The target is a DNA-binding protein with a helix-turn-helix domain, found in a viral metagenome; the sequence used here may be just one domain of it. Its binding site spans a helical surface and neighbouring strands, and the binder is a nanobody of 125 residues. Every structure and every change in binding described here is a computer prediction rather than an experimental observation.

Target sequence: MEPRFLNEPSIKAHILSLLKVDYGYDAATLAMRIDKTKTSVYSALYELKAEGQAKPVKVNGHKWVWYRRENEAGHS

Starting nanobody: QVQLVESGGGLVQAGGSLRLSCAASGRTSRIFARGWFRQAPGKEREFVAAIDLIFEETYYADSVKGRFTISRDNAKNTVYLQMNSLKPEDTAVYYCAAANNPFDGDVSEEEFDYWGQGTQVTVSS

This is the structural model for those sequences.
Amino acid sequence: MEPRFLNEPSIKAHILSLLKVDYGYDAATLAMRIDKTKTSVYSALYELKAEGQAKPVKVNGHKWVWYRRENEAGHS
Amino acid sequence: QVQLVESGGGLVQAGGSLRLSCAASGRTSRIFARGWFRQAPGKEREFVAAIDLIFEETYYADSVKGRFTISRDNAKNTVYLQMNSLKPEDTAVYYCAAANNPFDGDVSEEEFDYWGQGTQVTVSS
Repeated sequence: MEPRFLNEPSIKAHILSLLKVDYGYDAATLAMRIDKTKTSVYSALYELKAEGQAKPVKVNGHKWVWYRRENEAGHS
Repeated sequence: QVQLVESGGGLVQAGGSLRLSCAASGRTSRIFARGWFRQAPGKEREFVAAIDLIFEETYYADSVKGRFTISRDNAKNTVYLQMNSLKPEDTAVYYCAAANNPFDGDVSEEEFDYWGQGTQVTVSS
């Protein structure tokens, strides 16, 4: 594991920065990219989902991937 | 740490019903799956039912589909197994289990991080 920088984002902020509206990532890929455990990634994704910032989509009937969700309502 | 405590086991006649409960306590905010397994004497522990709390899906072993229902009570941090149309072959120690990750494929024993001590269910003929 490489040393951390002093100004690293939270796991939640880091995941949100990686998520895309038009492409879905599985949790294992996100975990690898940010060098964190899958459990930490799922905890962050659960919070992002509850906050309306991420959504899971089942692809090919077998696999869950995560998309960034745009705020579509007039909610502030 | 997470502690799981089963209750509701007992003796019941074939064709009867029981409801098992599993209360979770401790650091439960990162529990994203709950399940039930059972072990009959002389047999390996086998999967019964599970619920994924992130993706909100339920899973059942073929031997219990249509007879058993897993459910949860968010207010009590508790999951239930409603067992109907019980058969002598359902006789076993029933264990509840919990996991830090949701399911990513088939439900297996290795996916579960925390286990209760078990509750005996005996179905008489």

Residues are numbered sequentially along each chain, not by an antibody scheme. The helical part of the target's site presents Lys38, Thr39, Ser40, Tyr42, Ser43, Tyr46 and Lys49, while the strands supply Pro56, Lys58, Trp64 and Trp66. The nanobody meets them with its three binding loops, CDR1, CDR2 and CDR3. Each mutant is made from, and compared with, the best design so far, called the template. At first this is the starting nanobody.

What does Phe55Val, in the binder's CDR2, do? The mutant is predicted to bind more weakly. In the template, Phe55 rests against the target's Pro56, Trp64 and Trp66, whereas with valine the complex cannot be modelled with confidence, so there are no new contacts to describe. Valine is hydrophobic too, but it probably lacks the reach and the broad ring face needed to cover this patch. Phe55 stays.

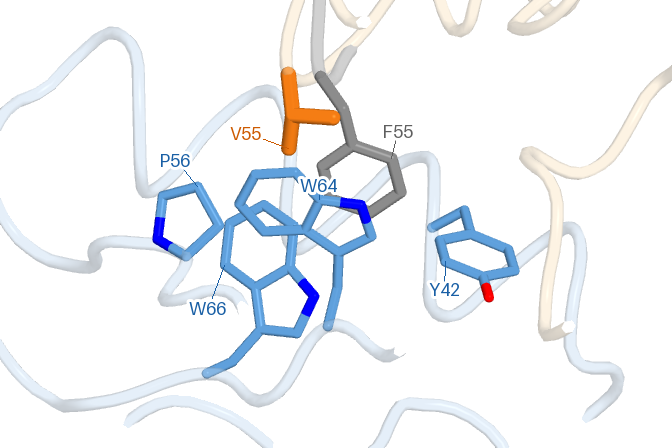
Phe55Val is shown with the old side chain in gray, the new one in orange, and the target's Tyr42, Pro56, Trp64 and Trp66 in blue. The close-ups each come from a single predicted structure, whose polar contacts are dashed; the description keeps to bonds found in a majority of the models.

How does Asp104Val, in CDR3, fare? Predicted affinity falls. The binder's Asp104 forms a salt bridge with the target's Lys38, and the mutant has no reliable placement on the target. Valine offers neither a charge nor a hydrogen-bonding side chain, which likely leaves the lysine without a partner. The edit is dropped.

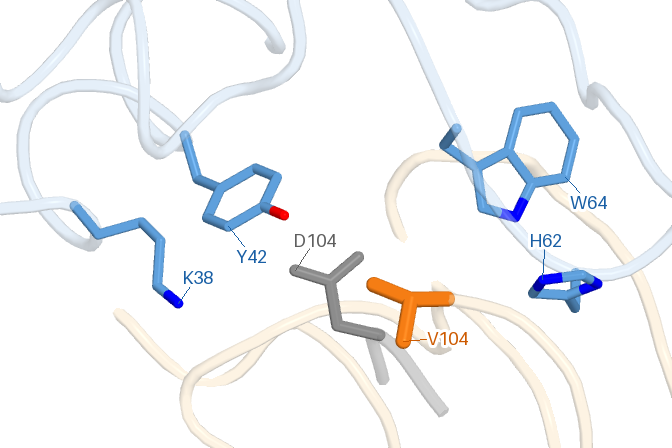
Asp104Val appears beside the target's Lys38, Tyr42, His62 and Trp64.

And what about Asp104Asn? This edit is also predicted to weaken binding, and is not kept. Asparagine is close to aspartate in size and can form hydrogen bonds, but being neutral it cannot maintain the salt bridge to the target's Lys38. The modelled complex is again uncertain. Together with the valine result, this suggests that the negative charge itself matters here, and that polarity alone is not enough.

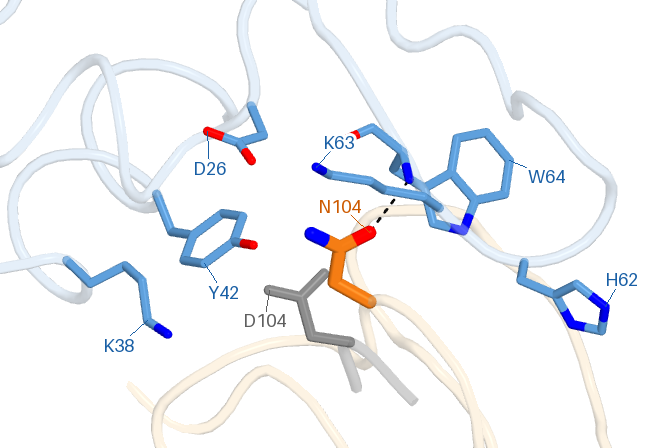
Asp104Asn is drawn among target residues including Lys38, Tyr42, His62 and Trp64.

What follows from Pro102Glu, in the same loop? Computed binding goes down. The binder's Pro102 lies against the ring of the target's Tyr42, and no dependable arrangement emerges with glutamate. Proline both provides a compact nonpolar surface and restricts the backbone, so a flexible, charged replacement could spoil the packing, the shape of the loop, or both. The template is unchanged.

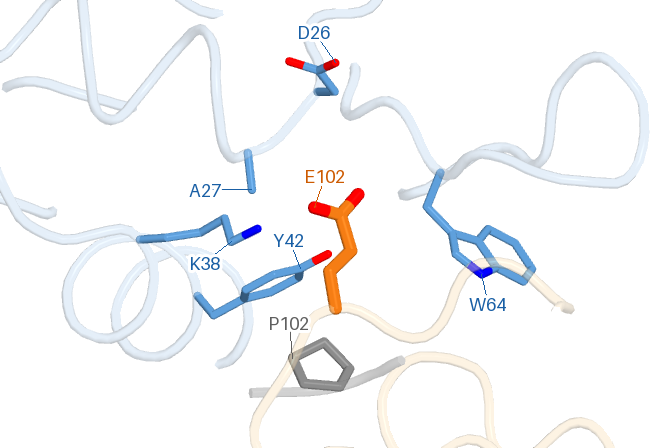
Pro102Glu is seen with the target's Asp26, Ala27, Lys38, Tyr42 and Trp64.

How does the double mutant Thr58Leu/Asp104Glu, edited in CDR2 and CDR3, compare? It is predicted to bind more tightly and becomes the template. The binder's residue 58 has no consistent contact with the target as either threonine or leucine. Glu104 retains the salt bridge to the target's Lys38 and adds a hydrogen bond to its Tyr42, and the binder's Phe55 now touches that tyrosine too. Glutamate carries the same charge as aspartate on a longer arm, which plausibly lets it reach both partners. Since the edits arrive together, however, neither can be given the credit alone.

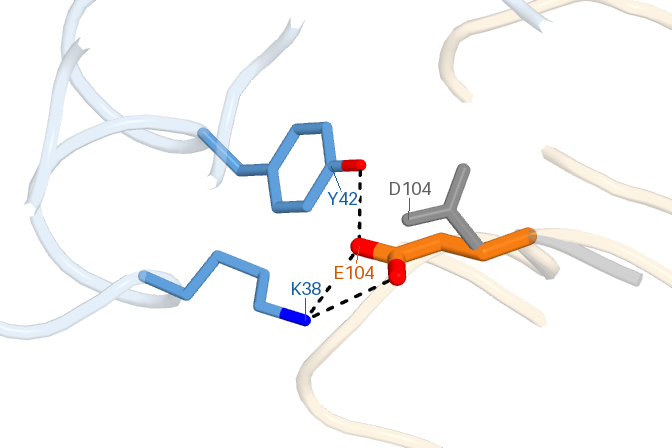
The Asp104Glu edit is shown with the target's Lys38 and Tyr42.

What is the effect of Phe32Tyr, in CDR1? The mutant is inferior by the score, so it is set aside. The binder's Phe32 nestles against Tyr42, Ser43 and Tyr46 on the target's helix, but the tyrosine version gives no trustworthy model of the complex. The only addition is a hydroxyl at the tip of the ring, which may lack room or be buried without a hydrogen-bond partner.

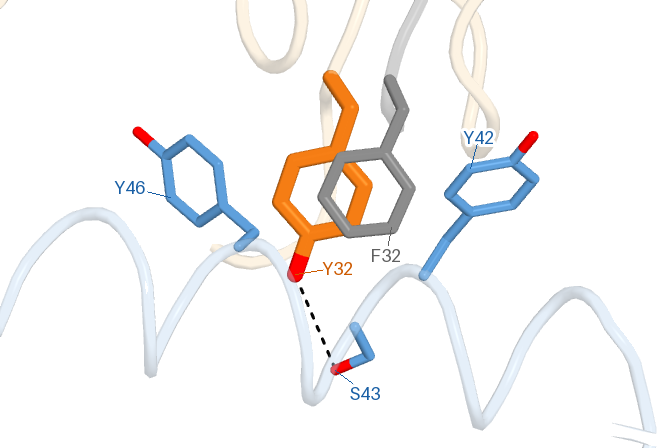
Phe32Tyr is pictured against the target's Tyr42, Ser43 and Tyr46.

Where does Arg30Thr, also in CDR1, leave the design? Predicted affinity is about the same. The binder's Arg30, hydrogen-bonded to the target's Ser43 in the starting design, simply leans on it in the current template. Thr30 touches the target's Thr39 instead, and the binder's Phe55 loses its contact with Tyr42. Apparently neither the length nor the charge of arginine is essential, but with no clear gain Arg30 is retained.

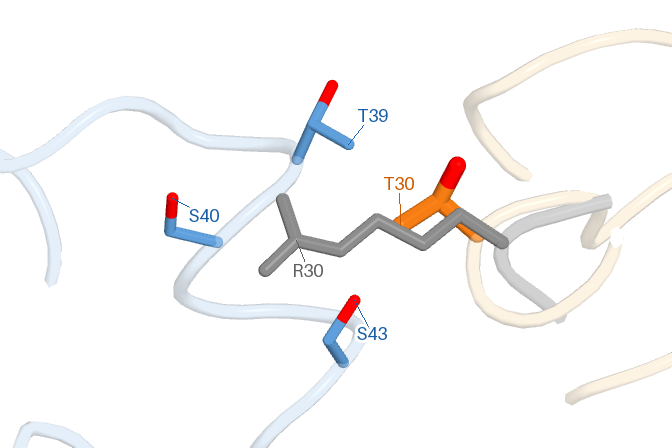
Arg30Thr is shown near the target's Thr39, Ser40 and Ser43.

What happens with Glu56Asp/Asn101Asp, which alters CDR2 and CDR3? The pair is predicted to weaken binding. In the template, the binder's Glu56 makes a salt bridge with the target's Lys49, while its Asn101 hydrogen-bonds to Thr39 and sits against Tyr42. The mutant cannot be positioned with any assurance. One edit shortens an acidic side chain, and the other replaces a neutral amide with a charged group that cannot donate a hydrogen bond. This mutant alone cannot say which is responsible, and neither edit is adopted here.

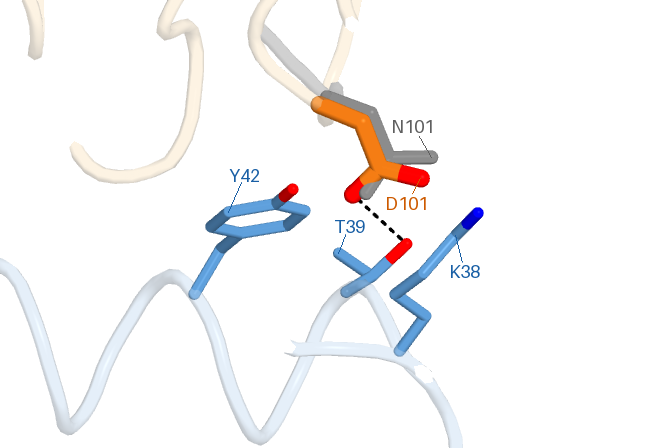
The Asn101Asp edit appears with the target's Lys38, Thr39 and Tyr42.

How does the template respond to Phe32Val? Computed binding goes down, and the binder keeps Phe32. Where the phenyl ring meets the target's Tyr42, Ser43 and Tyr46, valine probably leaves a gap, although the mutant's model is too uncertain to show one. With both the smaller valine and the slightly larger, more polar tyrosine scoring lower, this spot seems closely matched to phenylalanine.

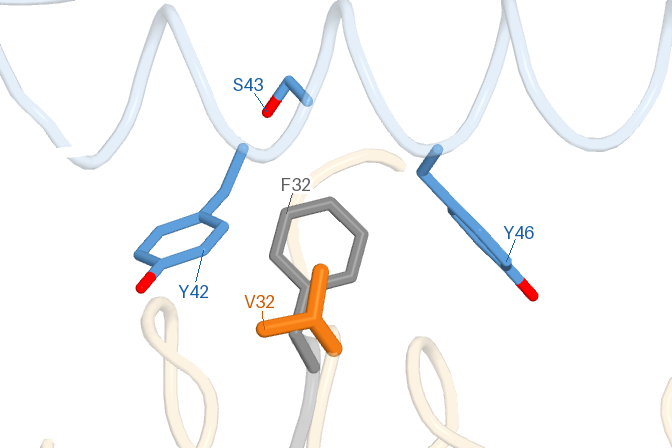
Phe32Val is drawn beside the target's Tyr42, Ser43 and Tyr46.

What if CDR1 is edited twice, as Arg30Gln/Phe32Val? This mutant is predicted to bind far more weakly and is discarded. It replaces both the arginine touching the target's Ser43 and the ring lying along Tyr42, Ser43 and Tyr46, and no convincing complex results. The drop exceeds that for Phe32Val alone, hinting that the binder's residue 30 matters more once the ring is gone. Arg30Gln is not tested by itself, so its own effect is unknown.

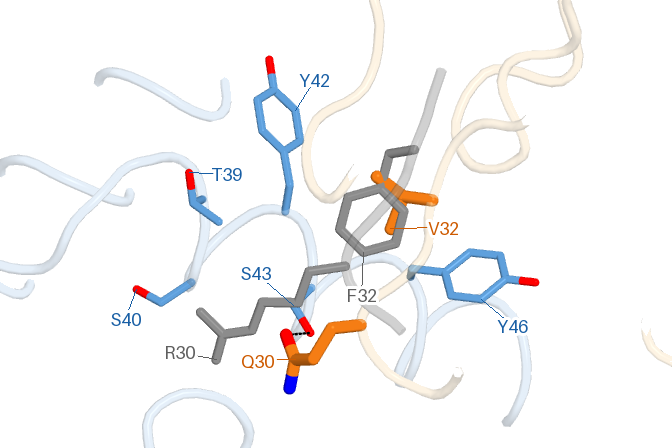
Arg30Gln/Phe32Val is shown with the target's Thr39, Ser40, Tyr42, Ser43 and Tyr46.

What does Phe55Ile do in CDR2? Predicted affinity falls sharply, so the template stands. The binder's Phe55 now spans the target's Tyr42 as well as Pro56, Trp64 and Trp66, while the isoleucine mutant has no well-defined position. Isoleucine is larger than valine and strongly hydrophobic, yet it is branched near the backbone and has no flat face. The likely lesson is that this cluster of rings needs aromatic shape as well as a nonpolar surface.

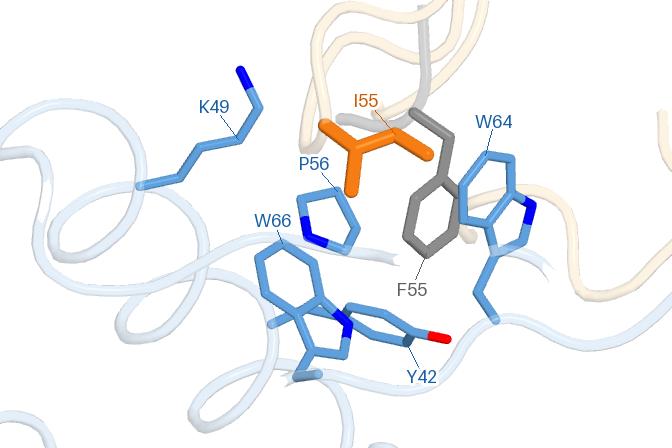
Phe55Ile is seen among the target's Tyr42, Lys49, Pro56, Trp64 and Trp66.

How does Phe55Val behave now that the template carries Leu58 and Glu104? It is far inferior by the score. Once more the ring that meets the target's Tyr42, Pro56, Trp64 and Trp66 is removed, and the model of the complex becomes unreliable. The penalty is larger than in the starting design, perhaps because this template has more to lose. Phe55 is kept.

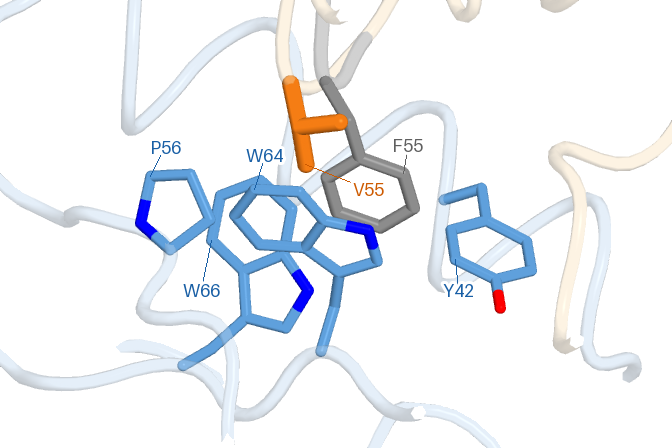
Phe55Val is shown with the target's Tyr42, Pro56, Trp64 and Trp66.

What comes of Glu104Gly, in CDR3? Computed binding goes down steeply, and the edit is rejected. Glycine has no side chain with which to keep the salt bridge to the target's Lys38 or the hydrogen bond to its Tyr42, and it may also loosen the loop. No credible bound arrangement is found. Valine, asparagine and glycine differ greatly but all lack a negative charge, which strengthens the case for an acid at the binder's position 104.

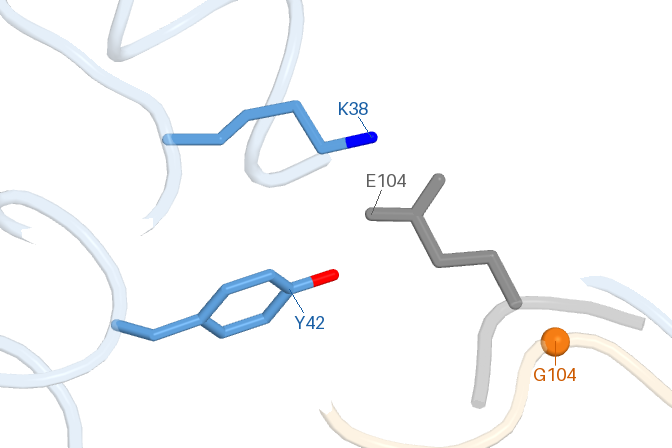
Glu104Gly is pictured next to the target's Lys38 and Tyr42.

How does Arg30Lys compare with the template? The edit is predicted to leave binding essentially unchanged and is not carried forward. The binder's Lys30 keeps the contact with the target's Ser43 and also touches Thr39, while Phe55 slips out of contact with Tyr42, as it does with Thr30. Position 30 thus appears tolerant while Phe32 is present. These two mutants also suggest that the contact between Phe55 and Tyr42 is not decisive in itself.

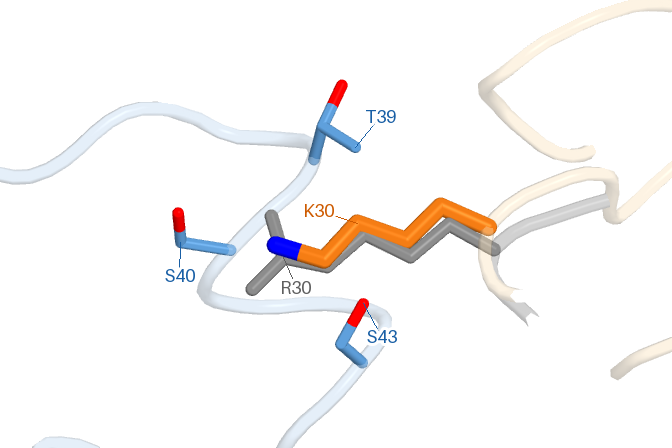
Arg30Lys appears alongside the target's Thr39, Ser40 and Ser43.

What about Ala99Gln, near the start of CDR3? Predicted affinity rises, and this mutant becomes the template. Neither alanine nor glutamine makes a lasting contact with the target, so the contacts do not explain the gain. An effect on the shape of the binder's loop is possible, but only a guess.

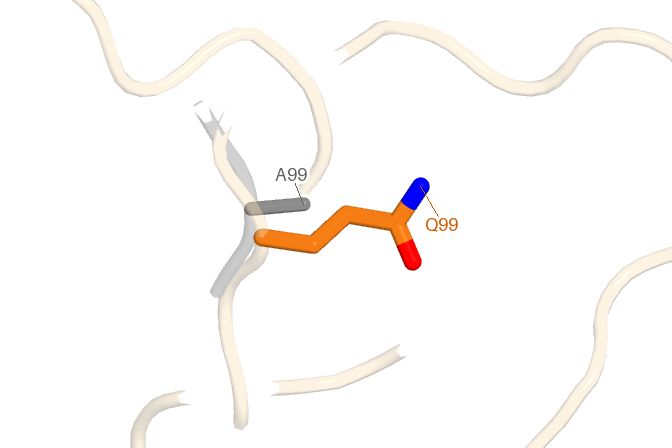
Ala99Gln is shown with no target residue close enough to be drawn.

What does Leu53Trp do in CDR2? It is predicted to strengthen binding and joins the template. The binder's Leu53 only grazes the target's Tyr46, whereas Trp53 packs against it. The large, flat indole probably covers tyrosine surface that leucine cannot reach, turning a marginal contact into a useful one.

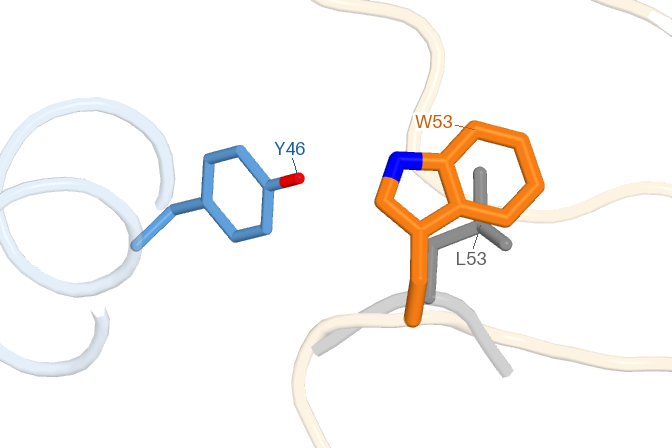
Leu53Trp is drawn with the target's Tyr46.

How does Glu56Asp fare by itself on this template? The mutant is predicted to bind more tightly and is kept. The binder's Asp56 preserves the salt bridge to the target's Lys49, and the backbones of its Trp53 and Ile54 gain hydrogen bonds to the same lysine. The shorter acid may hold the lysine nearer the loop, within reach of the backbone carbonyls. This points to Asn101Asp as the likelier cause of the earlier double mutant's decline, though the template has changed in between.

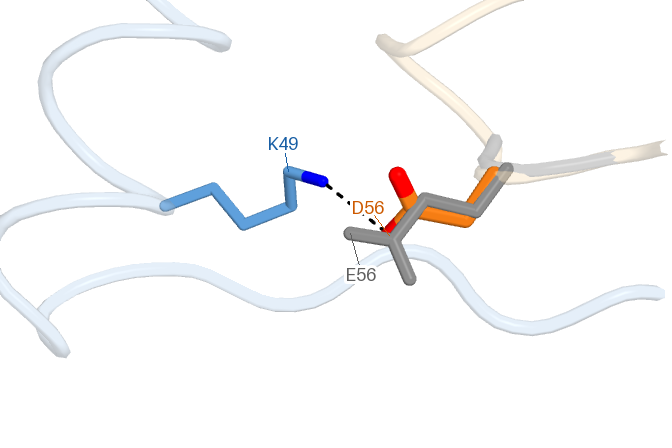
Glu56Asp is shown with the target's Lys49.

The best design overall therefore carries Leu53Trp/Glu56Asp/Thr58Leu/Ala99Gln/Asp104Glu. It is predicted to bind far more tightly than the starting nanobody, with moderate confidence in the modelled interface.

Final nanobody: QVQLVESGGGLVQAGGSLRLSCAASGRTSRIFARGWFRQAPGKEREFVAAIDWIFDELYYADSVKGRFTISRDNAKNTVYLQMNSLKPEDTAVYYCAAQNNPFEGDVSEEEFDYWGQGTQVTVSS

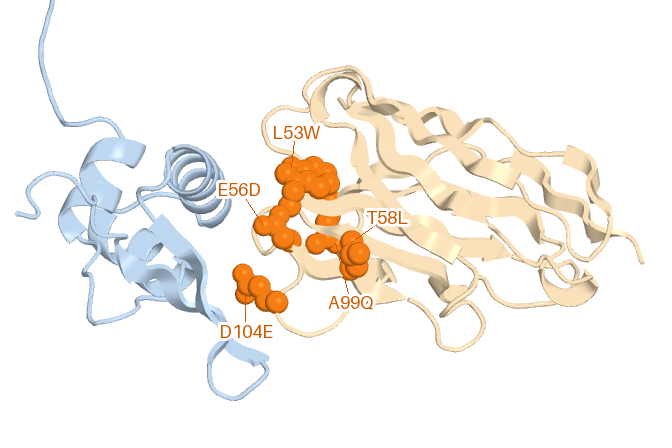
The whole final complex is shown with the target in pale blue, the binder in pale orange, and the side chains that differ from the start as orange spheres.

Against this target, the predictions favor an aromatic core flanked by acids. The core uses the binder's Phe32 against the target's Ser43 and Tyr46, Trp53 against Tyr46, and Phe55 against Tyr42, Pro56, Trp64 and Trp66. The binder's Ile54, never varied, adds packing on Tyr42, Tyr46 and Trp66, while its Pro102 and Asn101 rest on Tyr42 and the asparagine hydrogen-bonds to Thr39. On the flanks, the target's Lys49 is best served by aspartate at the binder's position 56, and its Lys38 by an acid at 104, where glutamate also reaches Tyr42. The binder's position 30 accepts arginine, lysine or threonine, and glutamine is favored over alanine at 99 for reasons the contacts do not reveal. The predictions count against smaller aliphatic side chains at the binder's 32 or 55, tyrosine at 32, an uncharged residue at 104, glutamate at 102 and, less certainly, aspartate at 101.